Student: The target is a peptidyl-prolyl cis-trans isomerase from Gammaproteobacteria: MNIKYPALILCAILAQSPLTATAFTHTPTHSTTSGLTYRIIQDGHGKKPALHDEVEILFTSYNAKGEVLEGTLNGVPVILPVSEMFTGLKESLLLMPVGATYEFDIPTHLGYQEEGKSGRQAAKYRIELLRINP

The starting binder is a nanobody: QVQLQESGGGLVEAGGSLRLSCLGSGLTSSLVYMGWFRQAPGKEREFVASIIVSRGRTNYADSVKGRFTISRDNAKNTVYLQMSSLKPEDTAVYYCAGLRRIVSYVWGQGTQVTVSS

Modelled complex:
Amino acid sequence: MNIKYPALILCAILAQSPLTATAFTHTPTHSTTSGLTYRIIQDGHGKKPALHDEVEILFTSYNAKGEVLEGTLNGVPVILPVSEMFTGLKESLLLMPVGATYEFDIPTHLGYQEEGKSGRQAAKYRIELLRINP
Amino acid sequence: QVQLQESGGGLVEAGGSLRLSCLGSGLTSSLVYMGWFRQAPGKEREFVASIIVSRGRTNYADSVKGRFTISRDNAKNTVYLQMSSLKPEDTAVYYCAGLRRIVSYVWGQGTQVTVSS
Repeated sequence: MNIKYPALILCAILAQSPLTATAFTHTPTHSTTSGLTYRIIQDGHGKKPALHDEVEILFTSYNAKGEVLEGTLNGVPVILPVSEMFTGLKESLLLMPVGATYEFDIPTHLGYQEEGKSGRQAAKYRIELLRINP
Repeated sequence: QVQLQESGGGLVEAGGSLRLSCLGSGLTSSLVYMGWFRQAPGKEREFVASIIVSRGRTNYADSVKGRFTISRDNAKNTVYLQMSSLKPEDTAVYYCAGLRRIVSYVWGQGTQVTVSS
């Protein structure tokens, strides 16, 4: 076992080991035409939400430095209406199949204008989509 | 900003009822969700009930289903928790929570509910 992994691996095999952390760090970045970028941390296999759906999620939000700002309290999911989220988060939720965990970088033009701020703000989230219309 | 203010806590005997209120003020149009959590001494804060502000959809923790009802006053930014068939294990500080469109919590200061046997 040794070691011929490097040579071959370009074929990716991935699979093993403490390797969960390694796979996490090699996840490719995807972009949408709107400028949203995201990484798929864990695959999902279910349906994707529609605009009028409610979603049950776990979330973590981050500042521009990548530090955690906030997340779901003690692992307790929240149920939210997709259509009422701000533009970038709405687009983000519509991309995710049930069972997925994605990380999103939401650029300013898709961001939210917070009270007292003069412009839209970028946002960064990690979201796990648990159920649709639970 | 948004502020949440609970009221209605107190001492009640087991089997009794109590109604908590949560008044939202400030930029309450930013809230998509309001709800209640509780924290008993020595335990972590746990979910009790929630309501989606625009749709009225409710959700309950299993431990309170059938005994507690969350509702919202259509004319005000006020959410209620009607608690009935109270048990000593319902003793806790009850916190009102709101969730903004940026998926960020707003918390009230908490109100004590004590259920005596």

Where do they meet?

Tutor: The site combines a hydrophobic patch, including target Phe59, Val78 and Leu80, with acidic Glu54, Glu70 and Glu84. Numbering is sequential along each chain, without an antibody scheme. All structures and binding effects here are computed, not measured. Each candidate is compared with the template, the best design so far.

Student: In CDR3, Tyr105 contacts target Phe59 and Glu70, with a backbone hydrogen bond to Glu70. What does p.Tyr105Arg do?

Tutor: It underperforms in silico. Arginine keeps only the backbone bond, and binder Ile52 loses target Ile79. A flexible, charged chain probably covers this surface less well than an aromatic ring.

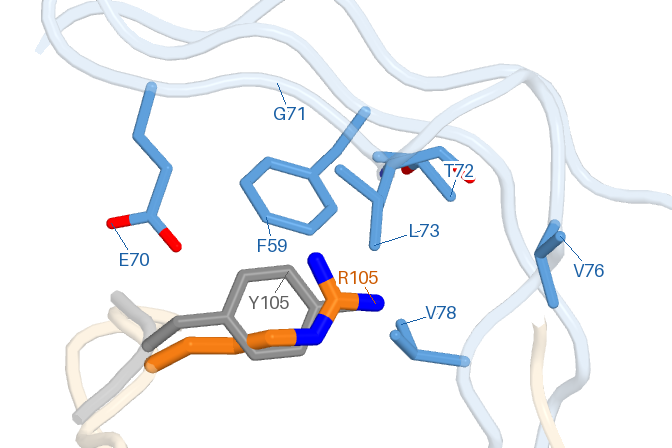
p.Tyr105Arg near target Phe59 and Glu70, with the old side chain gray, the new one orange and target residues blue. These views use one predicted model apiece and draw its polar contacts as dashes; a bond that most other predictions lack is treated as absent in the text.

Student: Leu99, also in CDR3, rests against target Val78 and Leu80. What about p.Leu99Tyr?

Tutor: The substitution is predicted to be deleterious. Tyrosine trades Val78 for target Phe59, while binder Tyr105 loses Phe59 and binder Glu44 loses target Asn74. The larger ring may crowd its neighbours.

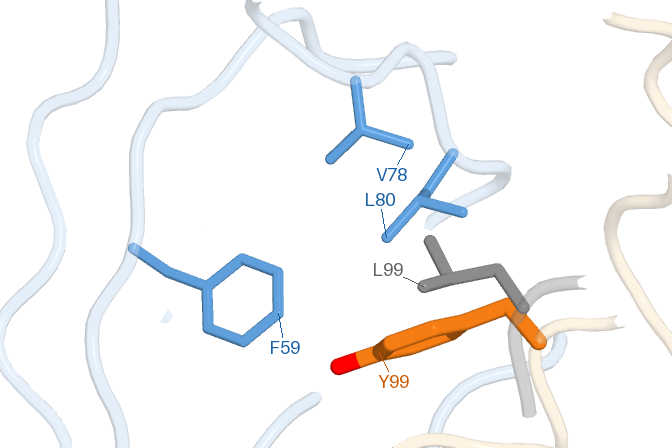
p.Leu99Tyr with target Phe59, Val78 and Leu80.

Student: Arg55 in CDR2 forms a salt bridge with target Glu54, touches Pro81, and hydrogen-bonds to Ser83 and the His52 backbone. And p.Arg55Leu?

Tutor: That candidate is expected to be a weaker binder. Only nonpolar contact with Glu54 survives. This polar corner likely needs the charge and hydrogen-bond donors that leucine lacks.

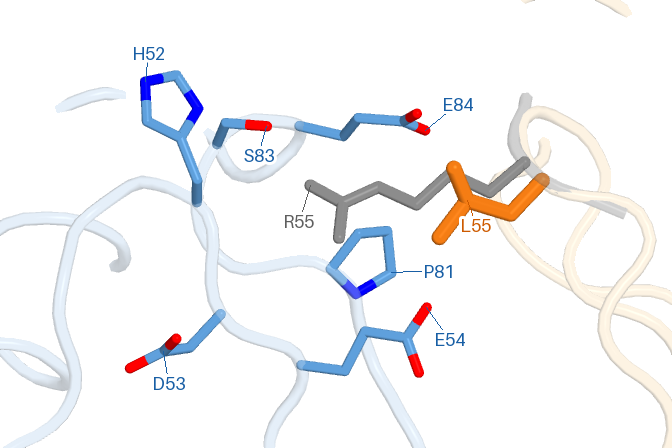
p.Arg55Leu with target His52, Glu54, Pro81 and Ser83.

Student: Tyr33 in CDR1 lies against target Leu80. How does p.Tyr33Phe fare?

Tutor: It is inferior by the score. Phenylalanine leaves Leu80 and only grazes target Ile79. Losing that hydrophobic contact may outweigh gains elsewhere, including a salt bridge from binder Arg101 to target Glu84.

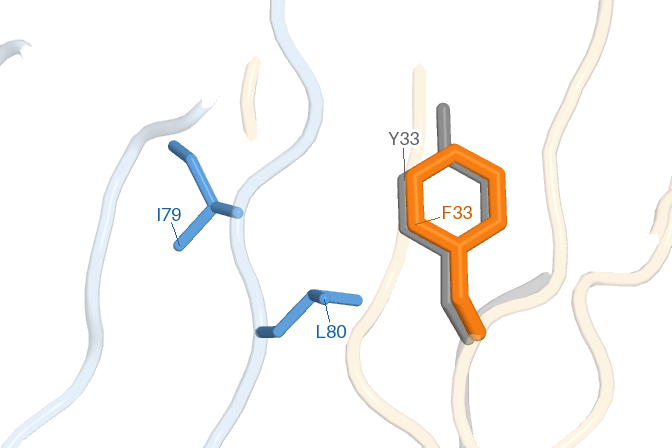
p.Tyr33Phe with target Ile79 and Leu80.

Student: Ser104 in CDR3 hydrogen-bonds to target Glu70. What happens with p.Ser104Gly?

Tutor: The predicted effect is neutral, so serine stays. Glycine merely brushes target Phe59 and Glu70, and nearby hydrophobic contacts shuffle. The serine's bond seems to contribute little.

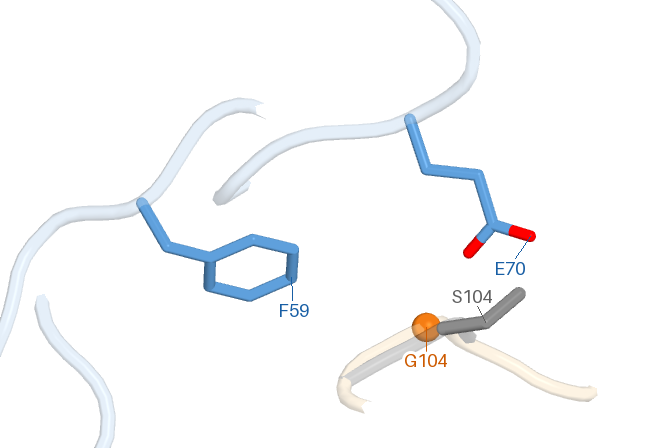
p.Ser104Gly with target Phe59 and Glu70.

Student: Back at Tyr105, which touches target Phe59 and Glu70, what about p.Tyr105Trp?

Tutor: It outperforms in silico and becomes the template. Tryptophan keeps the backbone bond to Glu70, hydrogen-bonds to the target Gly71 backbone and lies against Val78. Its neighbours shift: binder Tyr33 gains Val78, Ile52 gains Leu80 and Leu99 gains Phe59, while Leu99 and Val103 lose Leu80. The indole probably suits this spot by pairing a broad nonpolar face with a hydrogen-bond donor.

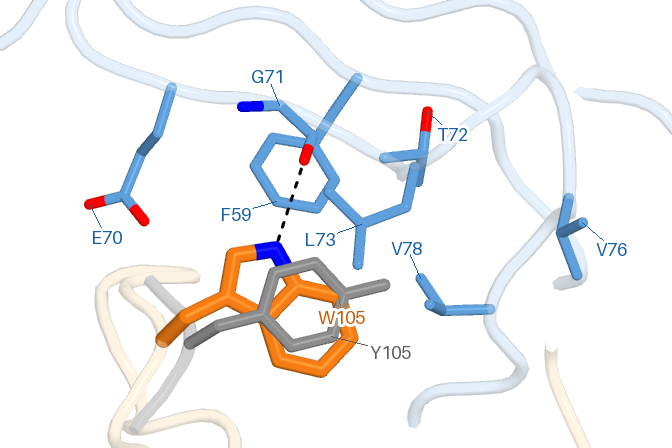
p.Tyr105Trp with target Phe59, Glu70, Gly71 and Val78.

Student: Leu27 in CDR1 touches target Glu115. Does p.Leu27Asn matter?

Tutor: The candidate is level by the score, and leucine stays. Asparagine hardly reaches Glu115, suggesting that this contact is peripheral.

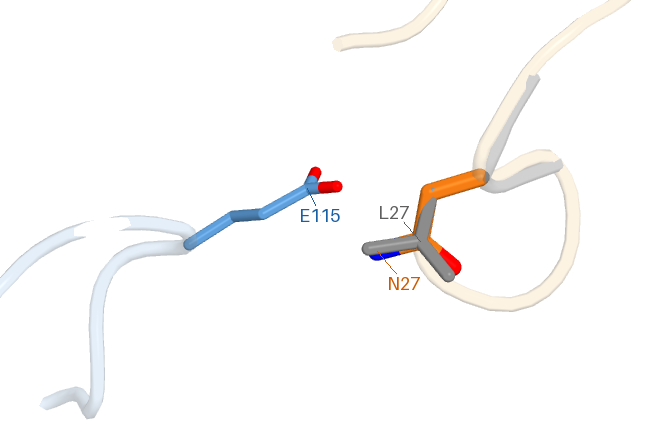
p.Leu27Asn with target Glu115.

Student: Asn59 in CDR2 sits against target Ile79. What of p.Asn59Ser?

Tutor: Similar binding is expected, so the template stands. The shorter serine only skims Ile79, while binder Trp105 gains side-chain contact with target Glu70. Asparagine probably adds little against a nonpolar partner.

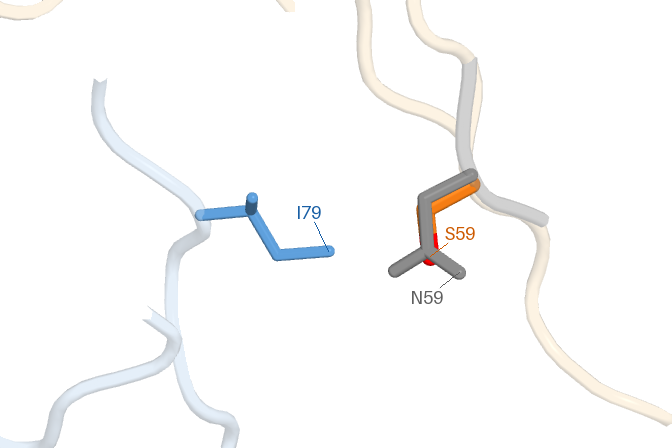
p.Asn59Ser with target Ile79.

Student: Ser54 in CDR2 hydrogen-bonds to target Glu84. How about p.Ser54Met?

Tutor: It is predicted to be neutral and is not kept. Methionine leans on Glu84 without the bond, so either packing compensates or the bond matters little.

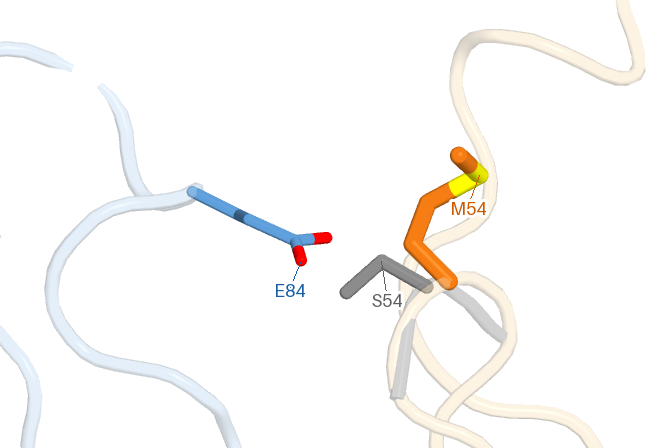
p.Ser54Met with target Glu84.

Student: In this template, CDR3's Arg101 touches target Glu84 and Met85. What does p.Arg101Asn do?

Tutor: It performs comparably in silico, and arginine remains. Asparagine keeps only Met85, so a positive charge here appears optional despite the nearby glutamate.

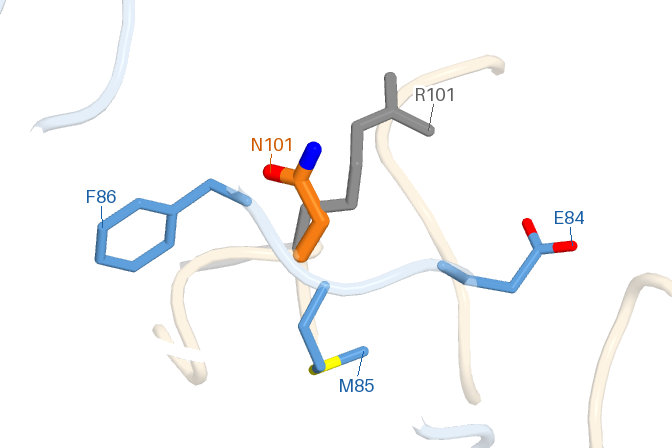
p.Arg101Asn with target Glu84, Met85 and Phe86.

Student: Ile52 in CDR2 contacts target Glu54, Ile79, Leu80 and Pro81. And p.Ile52Leu?

Tutor: The score hardly moves, so isoleucine stays. Leucine retains just Glu54 and Pro81, but binder Arg57 reaches Ile79 and Arg55 gains a salt bridge with target Glu84. These changes may cancel out.

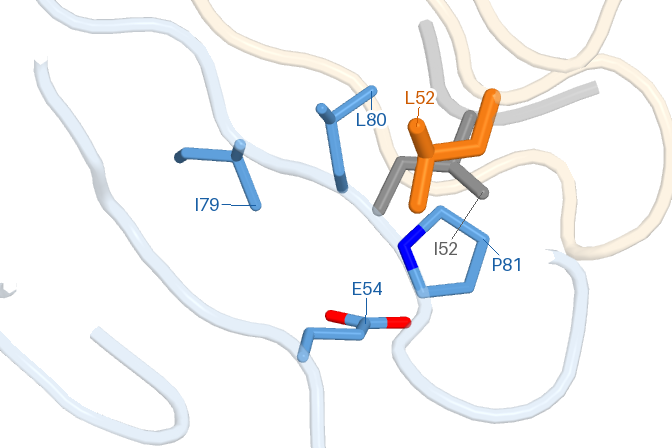
p.Ile52Leu with target Glu54, Ile79, Leu80 and Pro81.

Student: Tyr33 now touches both target Val78 and Leu80. What about p.Tyr33His?

Tutor: A weaker binder is expected. Histidine keeps Leu80 but loses Val78, and binder Ile52 loses Leu80. The smaller, more polar ring likely covers this hydrophobic patch poorly.

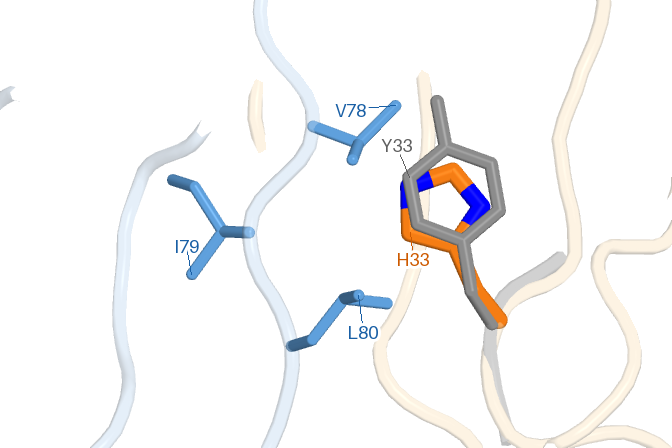
p.Tyr33His with target Val78, Ile79 and Leu80.

Student: Returning to Ser54 and its hydrogen bond to target Glu84, what does p.Ser54His give?

Tutor: Another prediction of no real change, and the template stands. Histidine both bonds to Glu84 and rests against it. With serine, methionine and histidine faring alike, the position looks permissive.

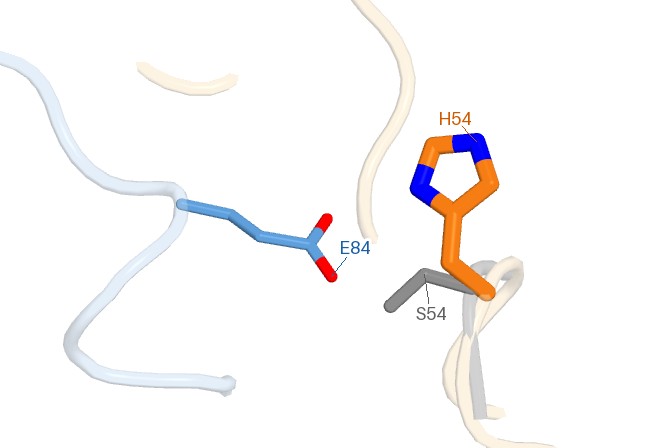
p.Ser54His with target Glu84.

Student: What if p.Tyr33Leu replaces the ring lying against target Val78 and Leu80?

Tutor: It ties with the template in silico and is not adopted. Leucine holds both contacts, and binder Leu99 regains Leu80. Covering the patch seems to matter more than having a ring or a hydroxyl.

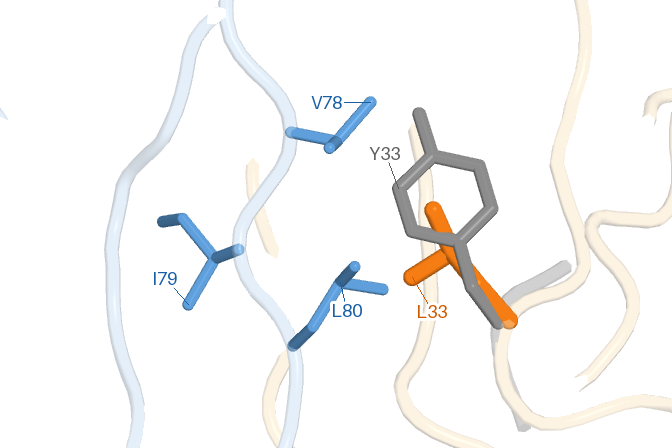
p.Tyr33Leu with target Val78, Ile79 and Leu80.

Student: Val103 in CDR3 nestles among target Phe59, Leu89 and Tyr125. How does p.Val103Leu do?

Tutor: It is superior by the score and becomes the template, keeping Trp105. Leucine has the same partners, while binder Leu99 regains target Leu80 and Ser104 loses its bond to target Glu70. The longer side chain may fill this hydrophobic pocket better, though the contacts alone don't settle the reason.

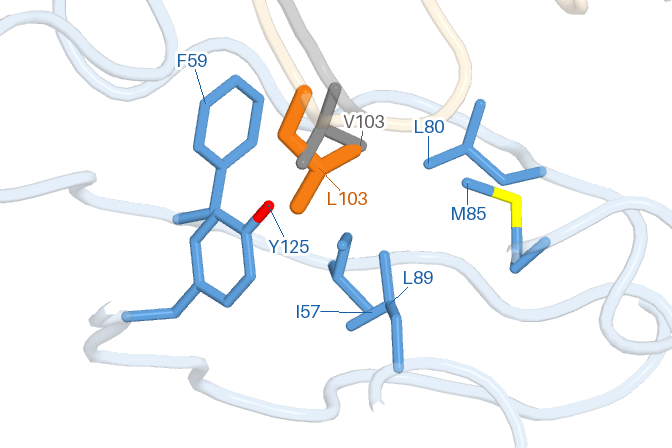
p.Val103Leu with target Phe59, Leu80, Leu89 and Tyr125.

Student: Tyr33 still touches target Val78 and Leu80. What about p.Tyr33Trp?

Tutor: The substitution is predicted to be neutral, so tyrosine stays. Tryptophan touches the same residues, and its extra bulk apparently adds nothing once the patch is covered.

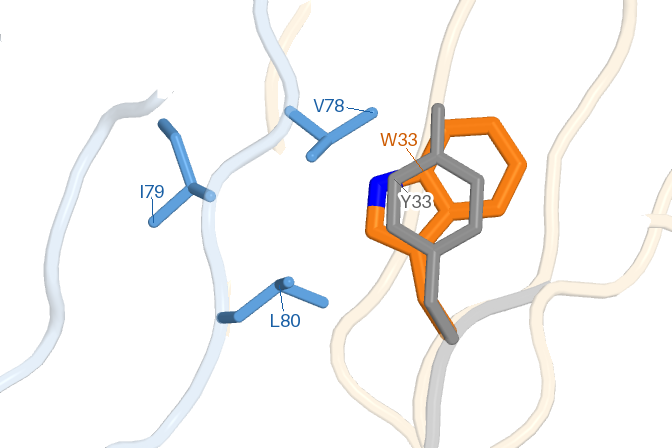
p.Tyr33Trp with target Val78, Ile79 and Leu80.

Student: Which design is best overall?

Tutor: The one carrying p.Tyr105Trp and p.Val103Leu. It far outperforms the starting nanobody in silico, and its interface is predicted with confidence.

Its sequence is: QVQLQESGGGLVEAGGSLRLSCLGSGLTSSLVYMGWFRQAPGKEREFVASIIVSRGRTNYADSVKGRFTISRDNAKNTVYLQMSSLKPEDTAVYYCAGLRRILSWVWGQGTQVTVSS

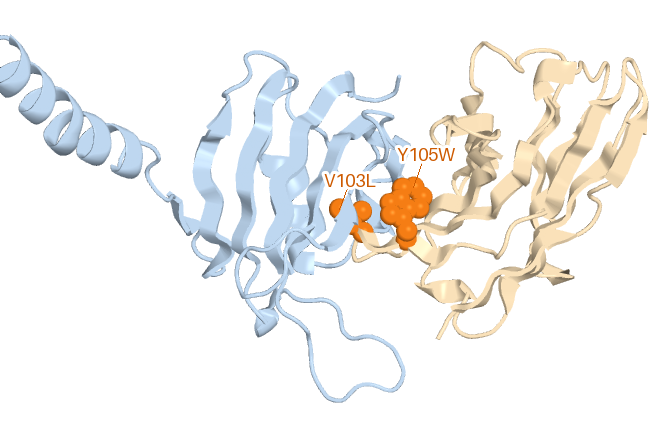
The final complex, with the target pale blue, the binder pale orange and the side chains at positions 103 and 105 as orange spheres.

Student: So what does this target want from a binder?

Tutor: The predictions favor close hydrophobic packing from CDR3. That means leucine at binder position 103, against target Phe59, Leu89 and Tyr125, and tryptophan at 105, against target Val78 and bonded to the Gly71 backbone. Position 99 does better with leucine than with tyrosine. Position 33 needs to cover target Val78 and Leu80, which tyrosine, leucine and tryptophan all do in the models. On the polar side, the predictions favor arginine at 55, paired with target Glu54.

Binder positions 27, 52, 54, 59, 101 and 104 tolerate the substitutions tried. Ile102, Arg57 and the framework residues against target Leu73 and Val76 also contribute contacts, but remain untested. The predictions argue against arginine at 105, a bulky ring at 99, phenylalanine or histidine at 33, and giving up the charge and hydrogen bonds at 55.